Side-chain edits in a minibinder against a hemerythrin-like protein

The target is a hemerythrin-like domain-containing protein from an unclassified Sphingomonas.

Target sequence: MIERSTLSDEHAAILEIAGAILDIIAQPDFDVILAIKMRWRLGHALAVHLAKEDKIIYPRLKQQGNAQVADLAQRFEREMGGLSVEYQRYMVAWAGESIRADRDAFRADTRRILSLLALRVEREEAELYPMYEATGETAAVTGGHLAPPFAKSG

Starting minibinder sequence: MSKKLFKLTKKSSKKLDELFERLKKSNDDTVTIDDLDEDFIEFMGDLIEELDEFFDDFDDDDDDDD

Predicted starting complex, target first:
């Protein structure tokens, strides 16, 4: 079972790294090596976090939530579920040579991908995570569909 | 927390530390830095596939990403 507090702690760490990247790239002649290093940290943290959400959290809400919860989870997936792919494309587009060739375009695209990230974090903390927490075993017992038992193993 | 997931994330963190050590040794050579970033992108693709397989063990389907 993945606890909400673990997910929220990961959000805080991710936003801290994102903020550091924004501070770096705000400088007109920012240190490209430092930007790349921090982008590595963010990418690693995102990969682990988004895998948990996309493979466990969102499917659970769609399967075990009531109709309103399932509809919200489906809507969030449609609107924000492509972040992992978008971040991978962002990394491929901005090798260090490309960054040095056009710092302004890199800055703009980095702000774009980080605002998609910030939006997803904000909406998940405000709407999704409370529903995930409420849809836990005690909330699902009396009011939802009875799902077949499934085995959880590591 | 699953022991398998913990081992996978620890292995990936160790690989990231190796990239940082190579970066320290690069003496700011732009070709070396770009090569390291390429290695990181490949490592991230591999990690995402491993995480996908790890979580898909609870379902029977293998999905194409594209």
């Amino acid at each position: 079972m993945i606890e909400r507090s673990t997910l929220s702690d990961e959000h805080a760490a991710i936003l801290e790294i994102a903020g550091a990247i924004l501070d770096i790239i705000a400088q007109p002649d920012f240190d490209v090596i430092l930007a790349i290093k921090m982008r590595w940290r963010l990418g690693h943290a995102l990969a682990v976090h988004l895998a948990k959400e996309d493979k466990i959290i969102y499917p659970r809400l769609k399967q075990q939530g009531n109709a309103q919860v399932a509809d919200l989870a489906q809507r969030f997936e449609r609107e924000m579920g492509g972040l992992s792919v978008e971040y991978q494309r962002y990394m491929v587009a901005w090798a260090g040579e490309s960054i040095r060739a056009d710092r302004d375009a890199f800055r703009a695209d980095t702000r774009r991908i980080l605002s998609l990230l910030a939006l997803r974090v904000e909406r998940e903390e405000a709407e999704l995570y409370p529903m995930y927490e409420a849809t836990g075993e005690t909330a699902a017992v009396t009011g939802g569909h009875l799902a077949p038992p499934f085995a959880k193993s590591g | 927390m699953s022991k398998k997931l913990f081992k996978l994330t620890k292995k990936s963190s160790k690989k990231l530390d190796e990239l940082f050590e190579r970066l320290k040794k690069s003496n700011d050579d732009t070709v070396t830095i770009d090569d390291l970033d390429e290695d990181f992108i490949e490592f991230m693709g591999d990690l995402i596939e491993e995480l996908d397989e790890f979580f898909d063990d609870f379902d029977d389907d293998d999905d194409d990403d594209d």

All structures and outcomes described here are computational predictions, and none has been checked by experiment.

The first step applies K4->S/L47->Q to the starting design, which serves as the reference until a variant surpasses it. Binder K4 has no stable target contact, and L47 only grazes target H44 and A47. Predicted binding is essentially unchanged, and the edits are not kept. Neither new residue engages the target, suggesting that these positions are peripheral enough to accept polar side chains.

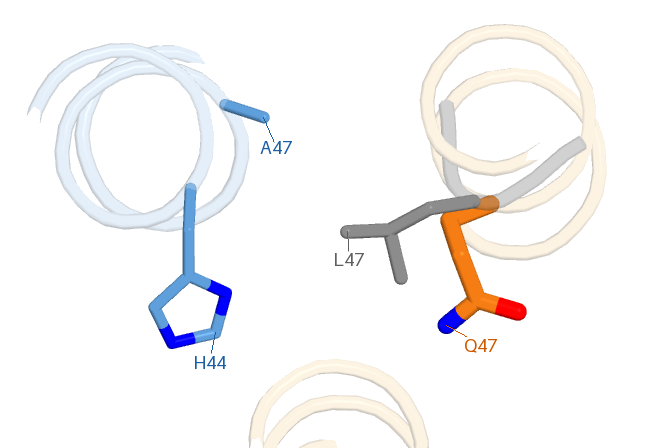
Binder edit L47->Q, with the old side chain in gray, the new one in orange, and target H44 and A47 in blue. Each close-up shows one of several predicted models, with close polar atoms joined by dashes; the text counts only contacts that most of the models share.

The second step, F55->W, enlarges a binder ring that rests against target A51, K52, K55 and I56. The variant is expected to be a much weaker binder and is discarded. It cannot be placed reliably on the target, so its contacts are unknown. The fused rings of tryptophan may be too bulky for this site.

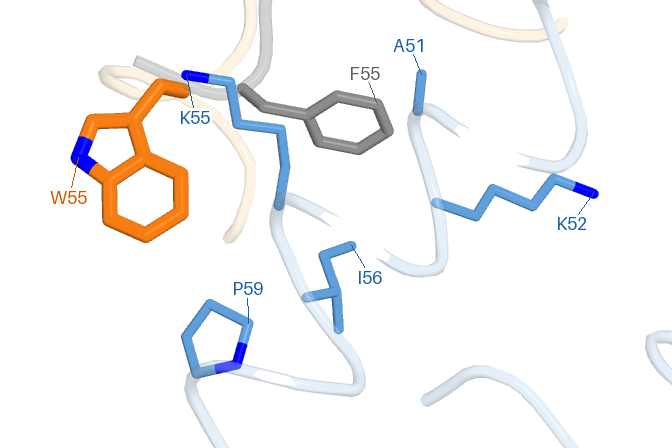
Binder edit F55->W, overlaid on the reference pose, with target A51, K52, K55, I56 and P59.

In the third step, D34->N/I41->P alters the binder's second helix. D34 touches target G96 and forms a salt bridge with R100, though it lies near the like-charged E97; binder I41 contacts target M91 and V92. The modelled interface deteriorates, and the reference stands. N34 only brushes target E97, and P41 has no lasting contact. The lost charge pair, lost hydrophobic packing and proline's tendency to disrupt helices could each contribute.

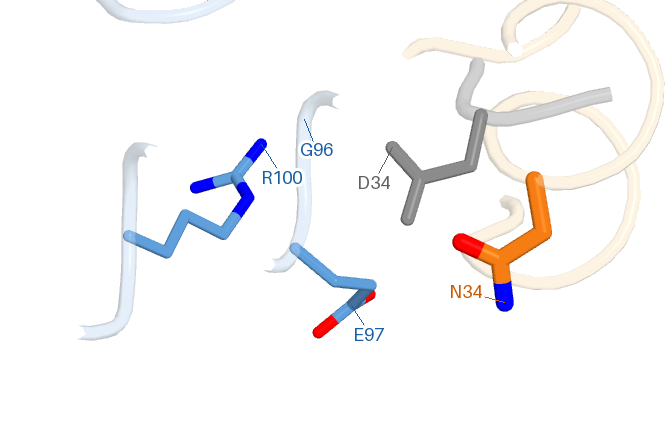
Binder edit D34->N beside target G96, E97 and R100.

The fourth step is L19->R/F55->Y. Binder L19 lies against target W40, while F55 covers target A51, K52, K55 and I56. Predicted binding is reduced, and the pair is dropped. Y55 retains the ring's contacts, but R19 leaves target W40 and the binder shifts, with its D17 and E21 forming salt bridges to target R41 and K37. Loss of nonpolar cover on W40 is a plausible cause, although neither edit is tested alone.

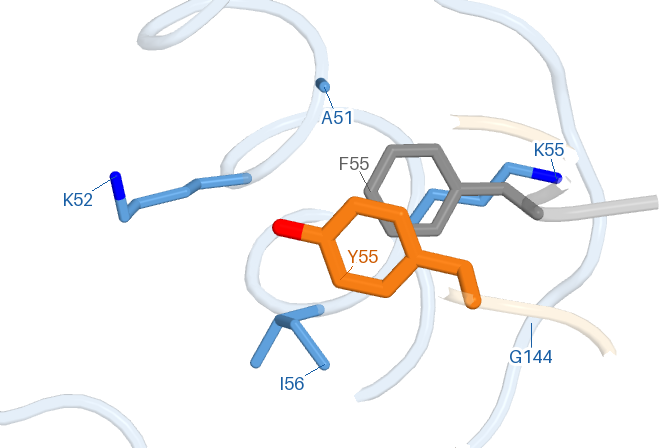
Binder edit F55->Y among target A51, K52, K55 and I56.

The fifth step, F40->I/M44->F, moves an aromatic ring one turn along the second helix. Binder F40 contacts target W40 and M91, and binder M44 contacts target G43, H44 and M91. The modelled interface is about as good as before, so the reference is retained. In a shifted pose, I40 keeps only target W40, while F44 reaches W40 as well as methionine's former partners. The larger residue may compensate for the smaller one.

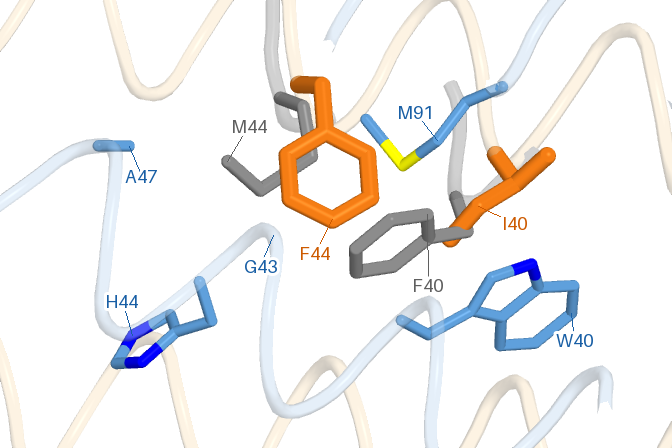
Binder edits F40->I/M44->F with target W40, G43, H44, A47 and M91.

Further along that helix, the sixth step makes I48->K/L51->I. Binder I48 meets target Q88, and L51 sits over target A47 and A51. A weaker binder is expected, and neither edit is adopted. K48 finds no stable partner, I51 keeps only target A51, and the distant salt bridge from binder D34 to target R100 disappears. Thinner hydrophobic packing probably matters, but the two edits' effects cannot be separated.

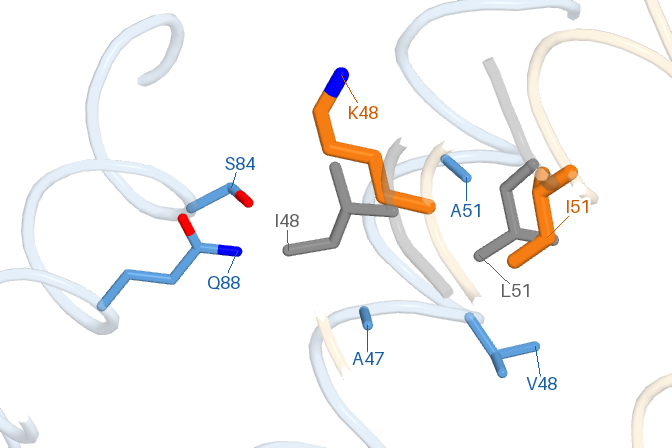
Binder edits I48->K/L51->I with target A47, V48, A51, S84 and Q88.

The seventh step, T9->W, replaces a small residue in the binder's first helix that touches target V48. Predicted binding is reduced, so threonine stays. W9 reaches target H44, A45 and V48, while binder D37 loses its contact with target I36. The contacts do not readily explain the decline, but they show that touching more residues need not help.

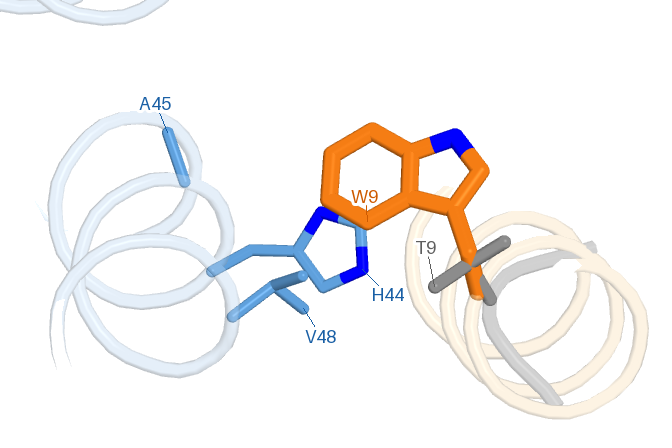
Binder edit T9->W near target H44, A45 and V48.

In the eighth step, F20->W enlarges a first-helix residue lying against target K37, W40 and R41. There is little change in predicted binding, and the edit is set aside. Binder W20 contacts only target K37, and binder F43 loses target H44. That these losses cost so little suggests that the original ring's wider contacts bring little net benefit.

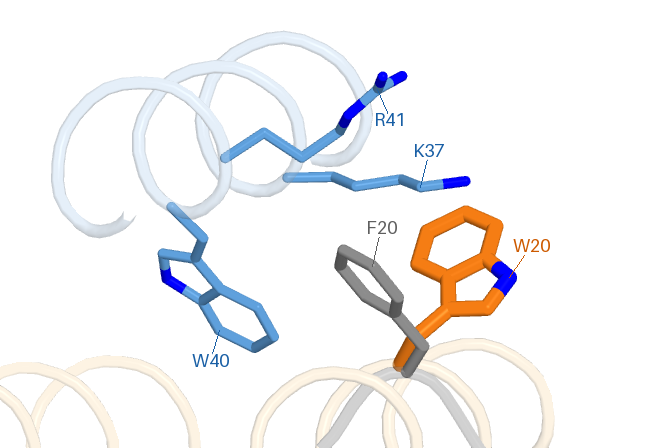
Binder edit F20->W with target K37, W40 and R41.

The ninth step, L23->V/D37->S, shortens two binder side chains. L23 contacts target I33, K37 and W40; D37 touches target I36, forms a salt bridge with R39 and hydrogen-bonds to W40. The variant is expected to bind about as well as the reference and is not carried forward. V23 keeps target K37 and W40, whereas S37 only skims target I36, W40 and A95. The aspartate's polar bonds appear dispensable here, perhaps because they scarcely repay the cost of removing water from its charge.

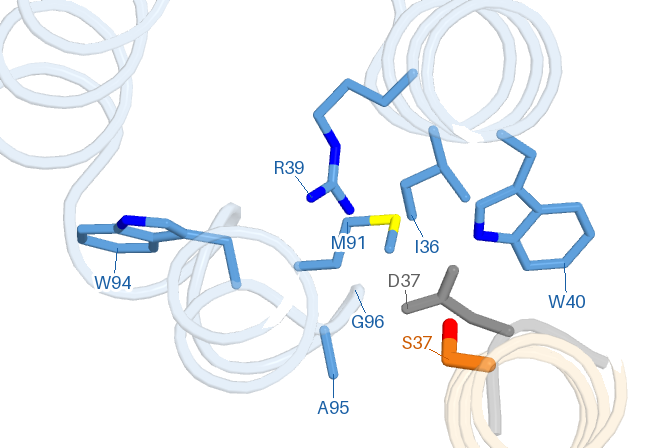
Binder edit D37->S with nearby target residues including I36, R39, W40 and A95.

The tenth step, D52->Y, replaces a binder aspartate that lies against target K55 and forms a salt bridge with it. Predicted binding is effectively unchanged, leaving the reference in place. Y52 contacts target A51 and K55, so ring packing may offset the lost charge pair.

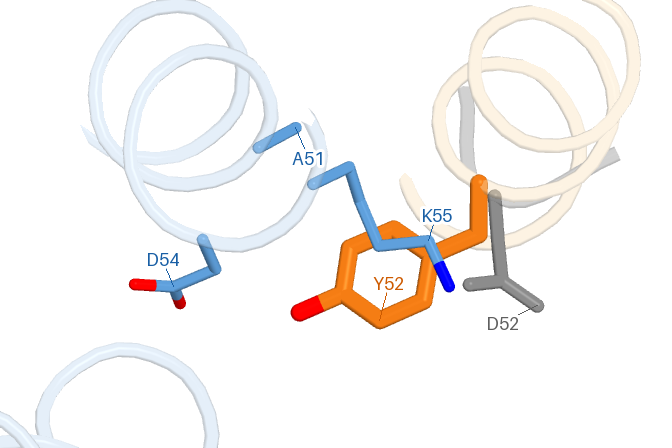
Binder edit D52->Y beside target A51, D54 and K55.

The eleventh step makes L5->A/F58->V. Binder L5 rests on target K52, while F58 has no persistent target contact. The modelled interface deteriorates, and both edits are rejected. Neither smaller residue engages the target, and binder T9 and T30 lose target V48 and R100, respectively. Leucine may help secure this end of the interface, although an indirect effect of removing F58 is also possible.

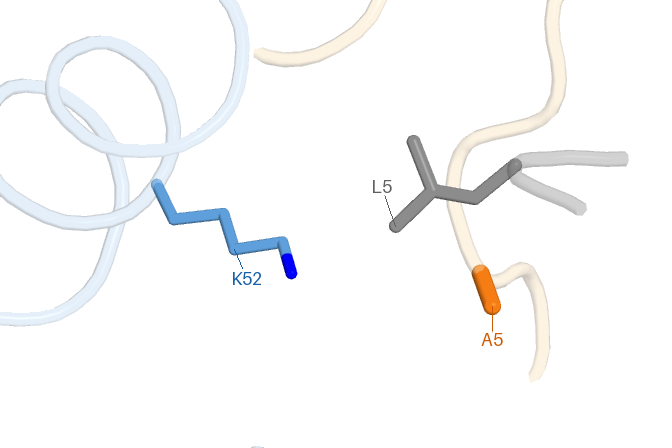
Binder edit L5->A opposite target K52.

In the twelfth step, L51->F puts a ring where the binder's leucine meets target A47 and A51. Predicted binding stays about level, and leucine is retained. F51 touches only target A51, and contacts elsewhere rearrange: binder I33 gains target I36 and W40, for example, while binder F43 loses target H44. The gains and losses may roughly cancel.

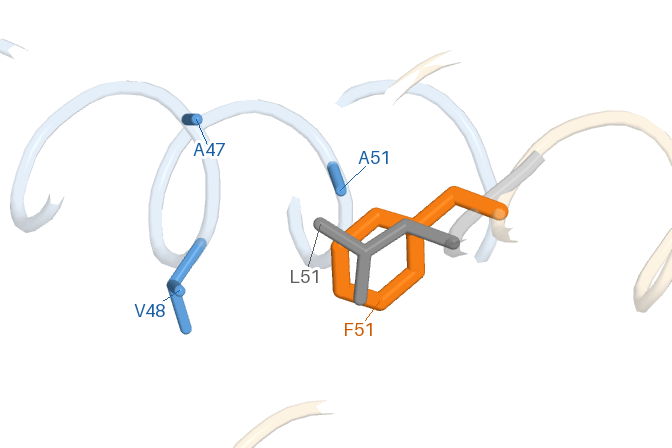
Binder edit L51->F with target A47, V48 and A51.

The thirteenth step, F20->I, puts a branched aliphatic residue in place of the binder ring that contacts target K37, W40 and R41. Predicted binding is greatly improved, and this variant becomes the reference. I20 keeps target K37 and R41, while binder L16 gains target R41, binder L23 gains target I36, and binder D37 gains target A95. The salt bridge from binder D34 to target R100 is lost. Isoleucine may fit the hydrocarbon stems of lysine and arginine better than either aromatic residue, letting its neighbours settle against the target.

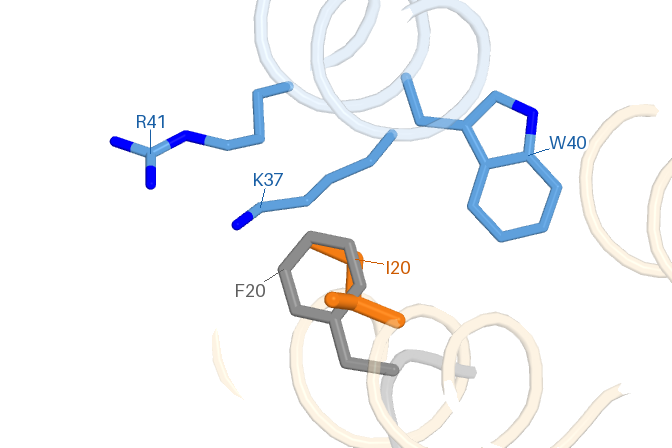
Binder edit F20->I with target K37, W40 and R41.

The fourteenth step adds D37->S/F55->Y. In the new reference, binder D37 touches target A95 and G96 and hydrogen-bonds to W40 and the G96 backbone; binder F55 still covers target A51, K52, K55 and I56. The variant is expected to be a stronger binder and takes over as the reference. S37 sits against target A95, Y55 preserves the ring's contacts, and binder D34 no longer lies close to the like charge of target E97. Less negative charge near E97 may help, as may a hydroxyl near the target lysines. Both edits appear in earlier pairs that bring no gain, so the accompanying residues probably matter, and neither can be credited alone.

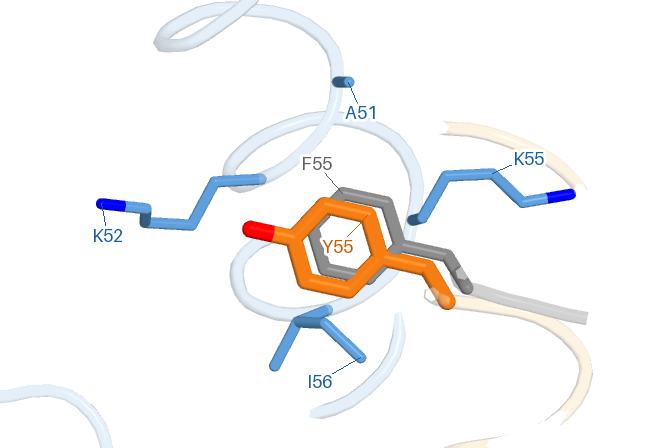
Binder edit F55->Y against target A51, K52, K55 and I56.

The fifteenth step, L19->W, enlarges a binder leucine resting on target W40. Predicted binding is reduced, and the edit is not kept. W19 still contacts W40, but binder F43 loses target H44, despite new contacts elsewhere. Together with the earlier arginine variant, this suggests a preference for a nonpolar side chain of moderate size.

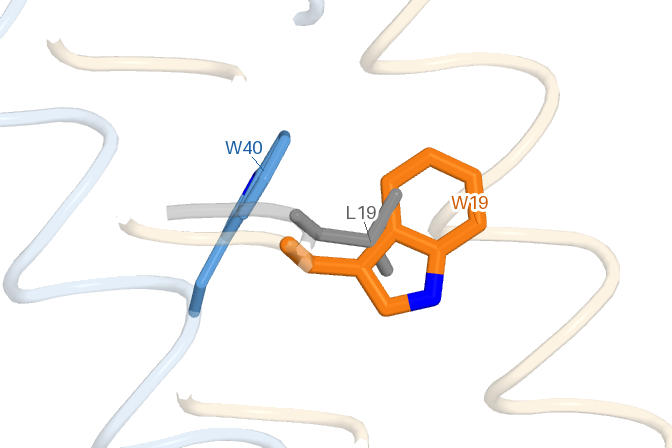
Binder edit L19->W beside target W40.

The sixteenth step is D28->F/L36->I. In the reference, D28 in the binder's loop forms a salt bridge with target R100, and binder L36 lightly touches target W40. The modelled interface deteriorates, so the pair is discarded. Binder I36 now rests against target W40, but F28 has no stable partner. Trading a salt bridge for an unengaged hydrophobic ring is a likely cause, though isoleucine's lower helix propensity could contribute.

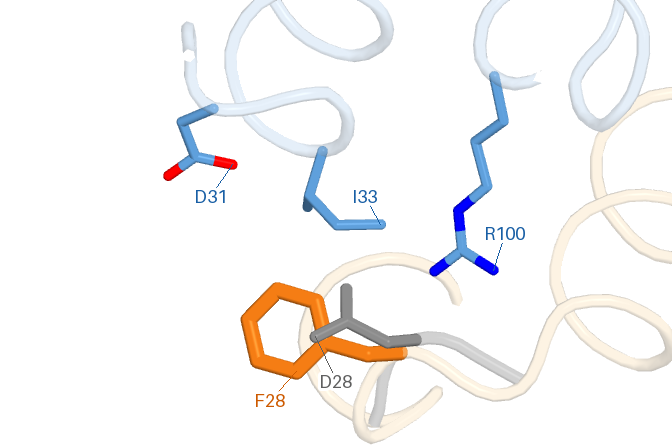
Binder edit D28->F with target D31, I33 and R100.

The best design overall carries F20->I/D37->S/F55->Y. Its interface is predicted with confidence, and it is expected to be a much stronger binder than the starting design.

Final sequence: MSKKLFKLTKKSSKKLDELIERLKKSNDDTVTIDDLSEDFIEFMGDLIEELDEFYDDFDDDDDDDD

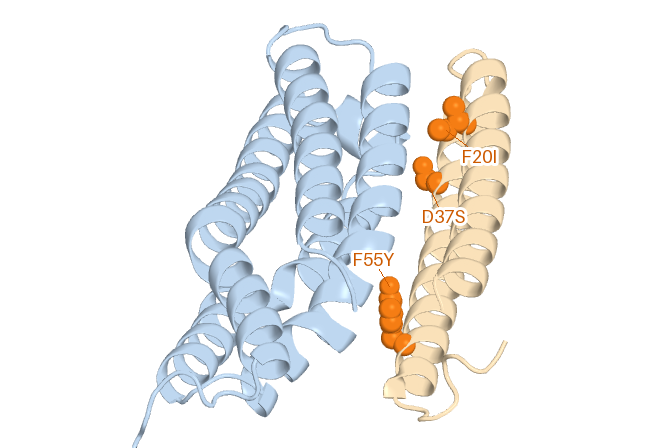
The final complex, with the target in pale blue, the binder in pale orange and the side chains from F20->I/D37->S/F55->Y as orange spheres.

Against this target, the predictions favor a largely hydrophobic face built from two helices. At its center, binder L16, L19, L23 and F40 surround target W40, while binder F43 and M44 meet target H44, to which binder S12 hydrogen-bonds. Binder I41, I48 and L51 extend the face over target M91, V92, Q88, A47 and A51. The clearest single preference is for compact, branched isoleucine over an aromatic residue at binder position 20, against target K37 and R41. A small serine at binder position 37 and tyrosine at 55 are favored together in that background. At the edges, acidic binder D28 and D56 pair with target R100 and K55, although other salt bridges appear replaceable.

The predictions disfavor tryptophan at binder positions 9, 19 and especially 55. On the less certain evidence of paired edits, they also argue against positive charges at binder positions 19 and 48, proline at 41, shortening L5, and replacing D28 with a hydrophobic ring.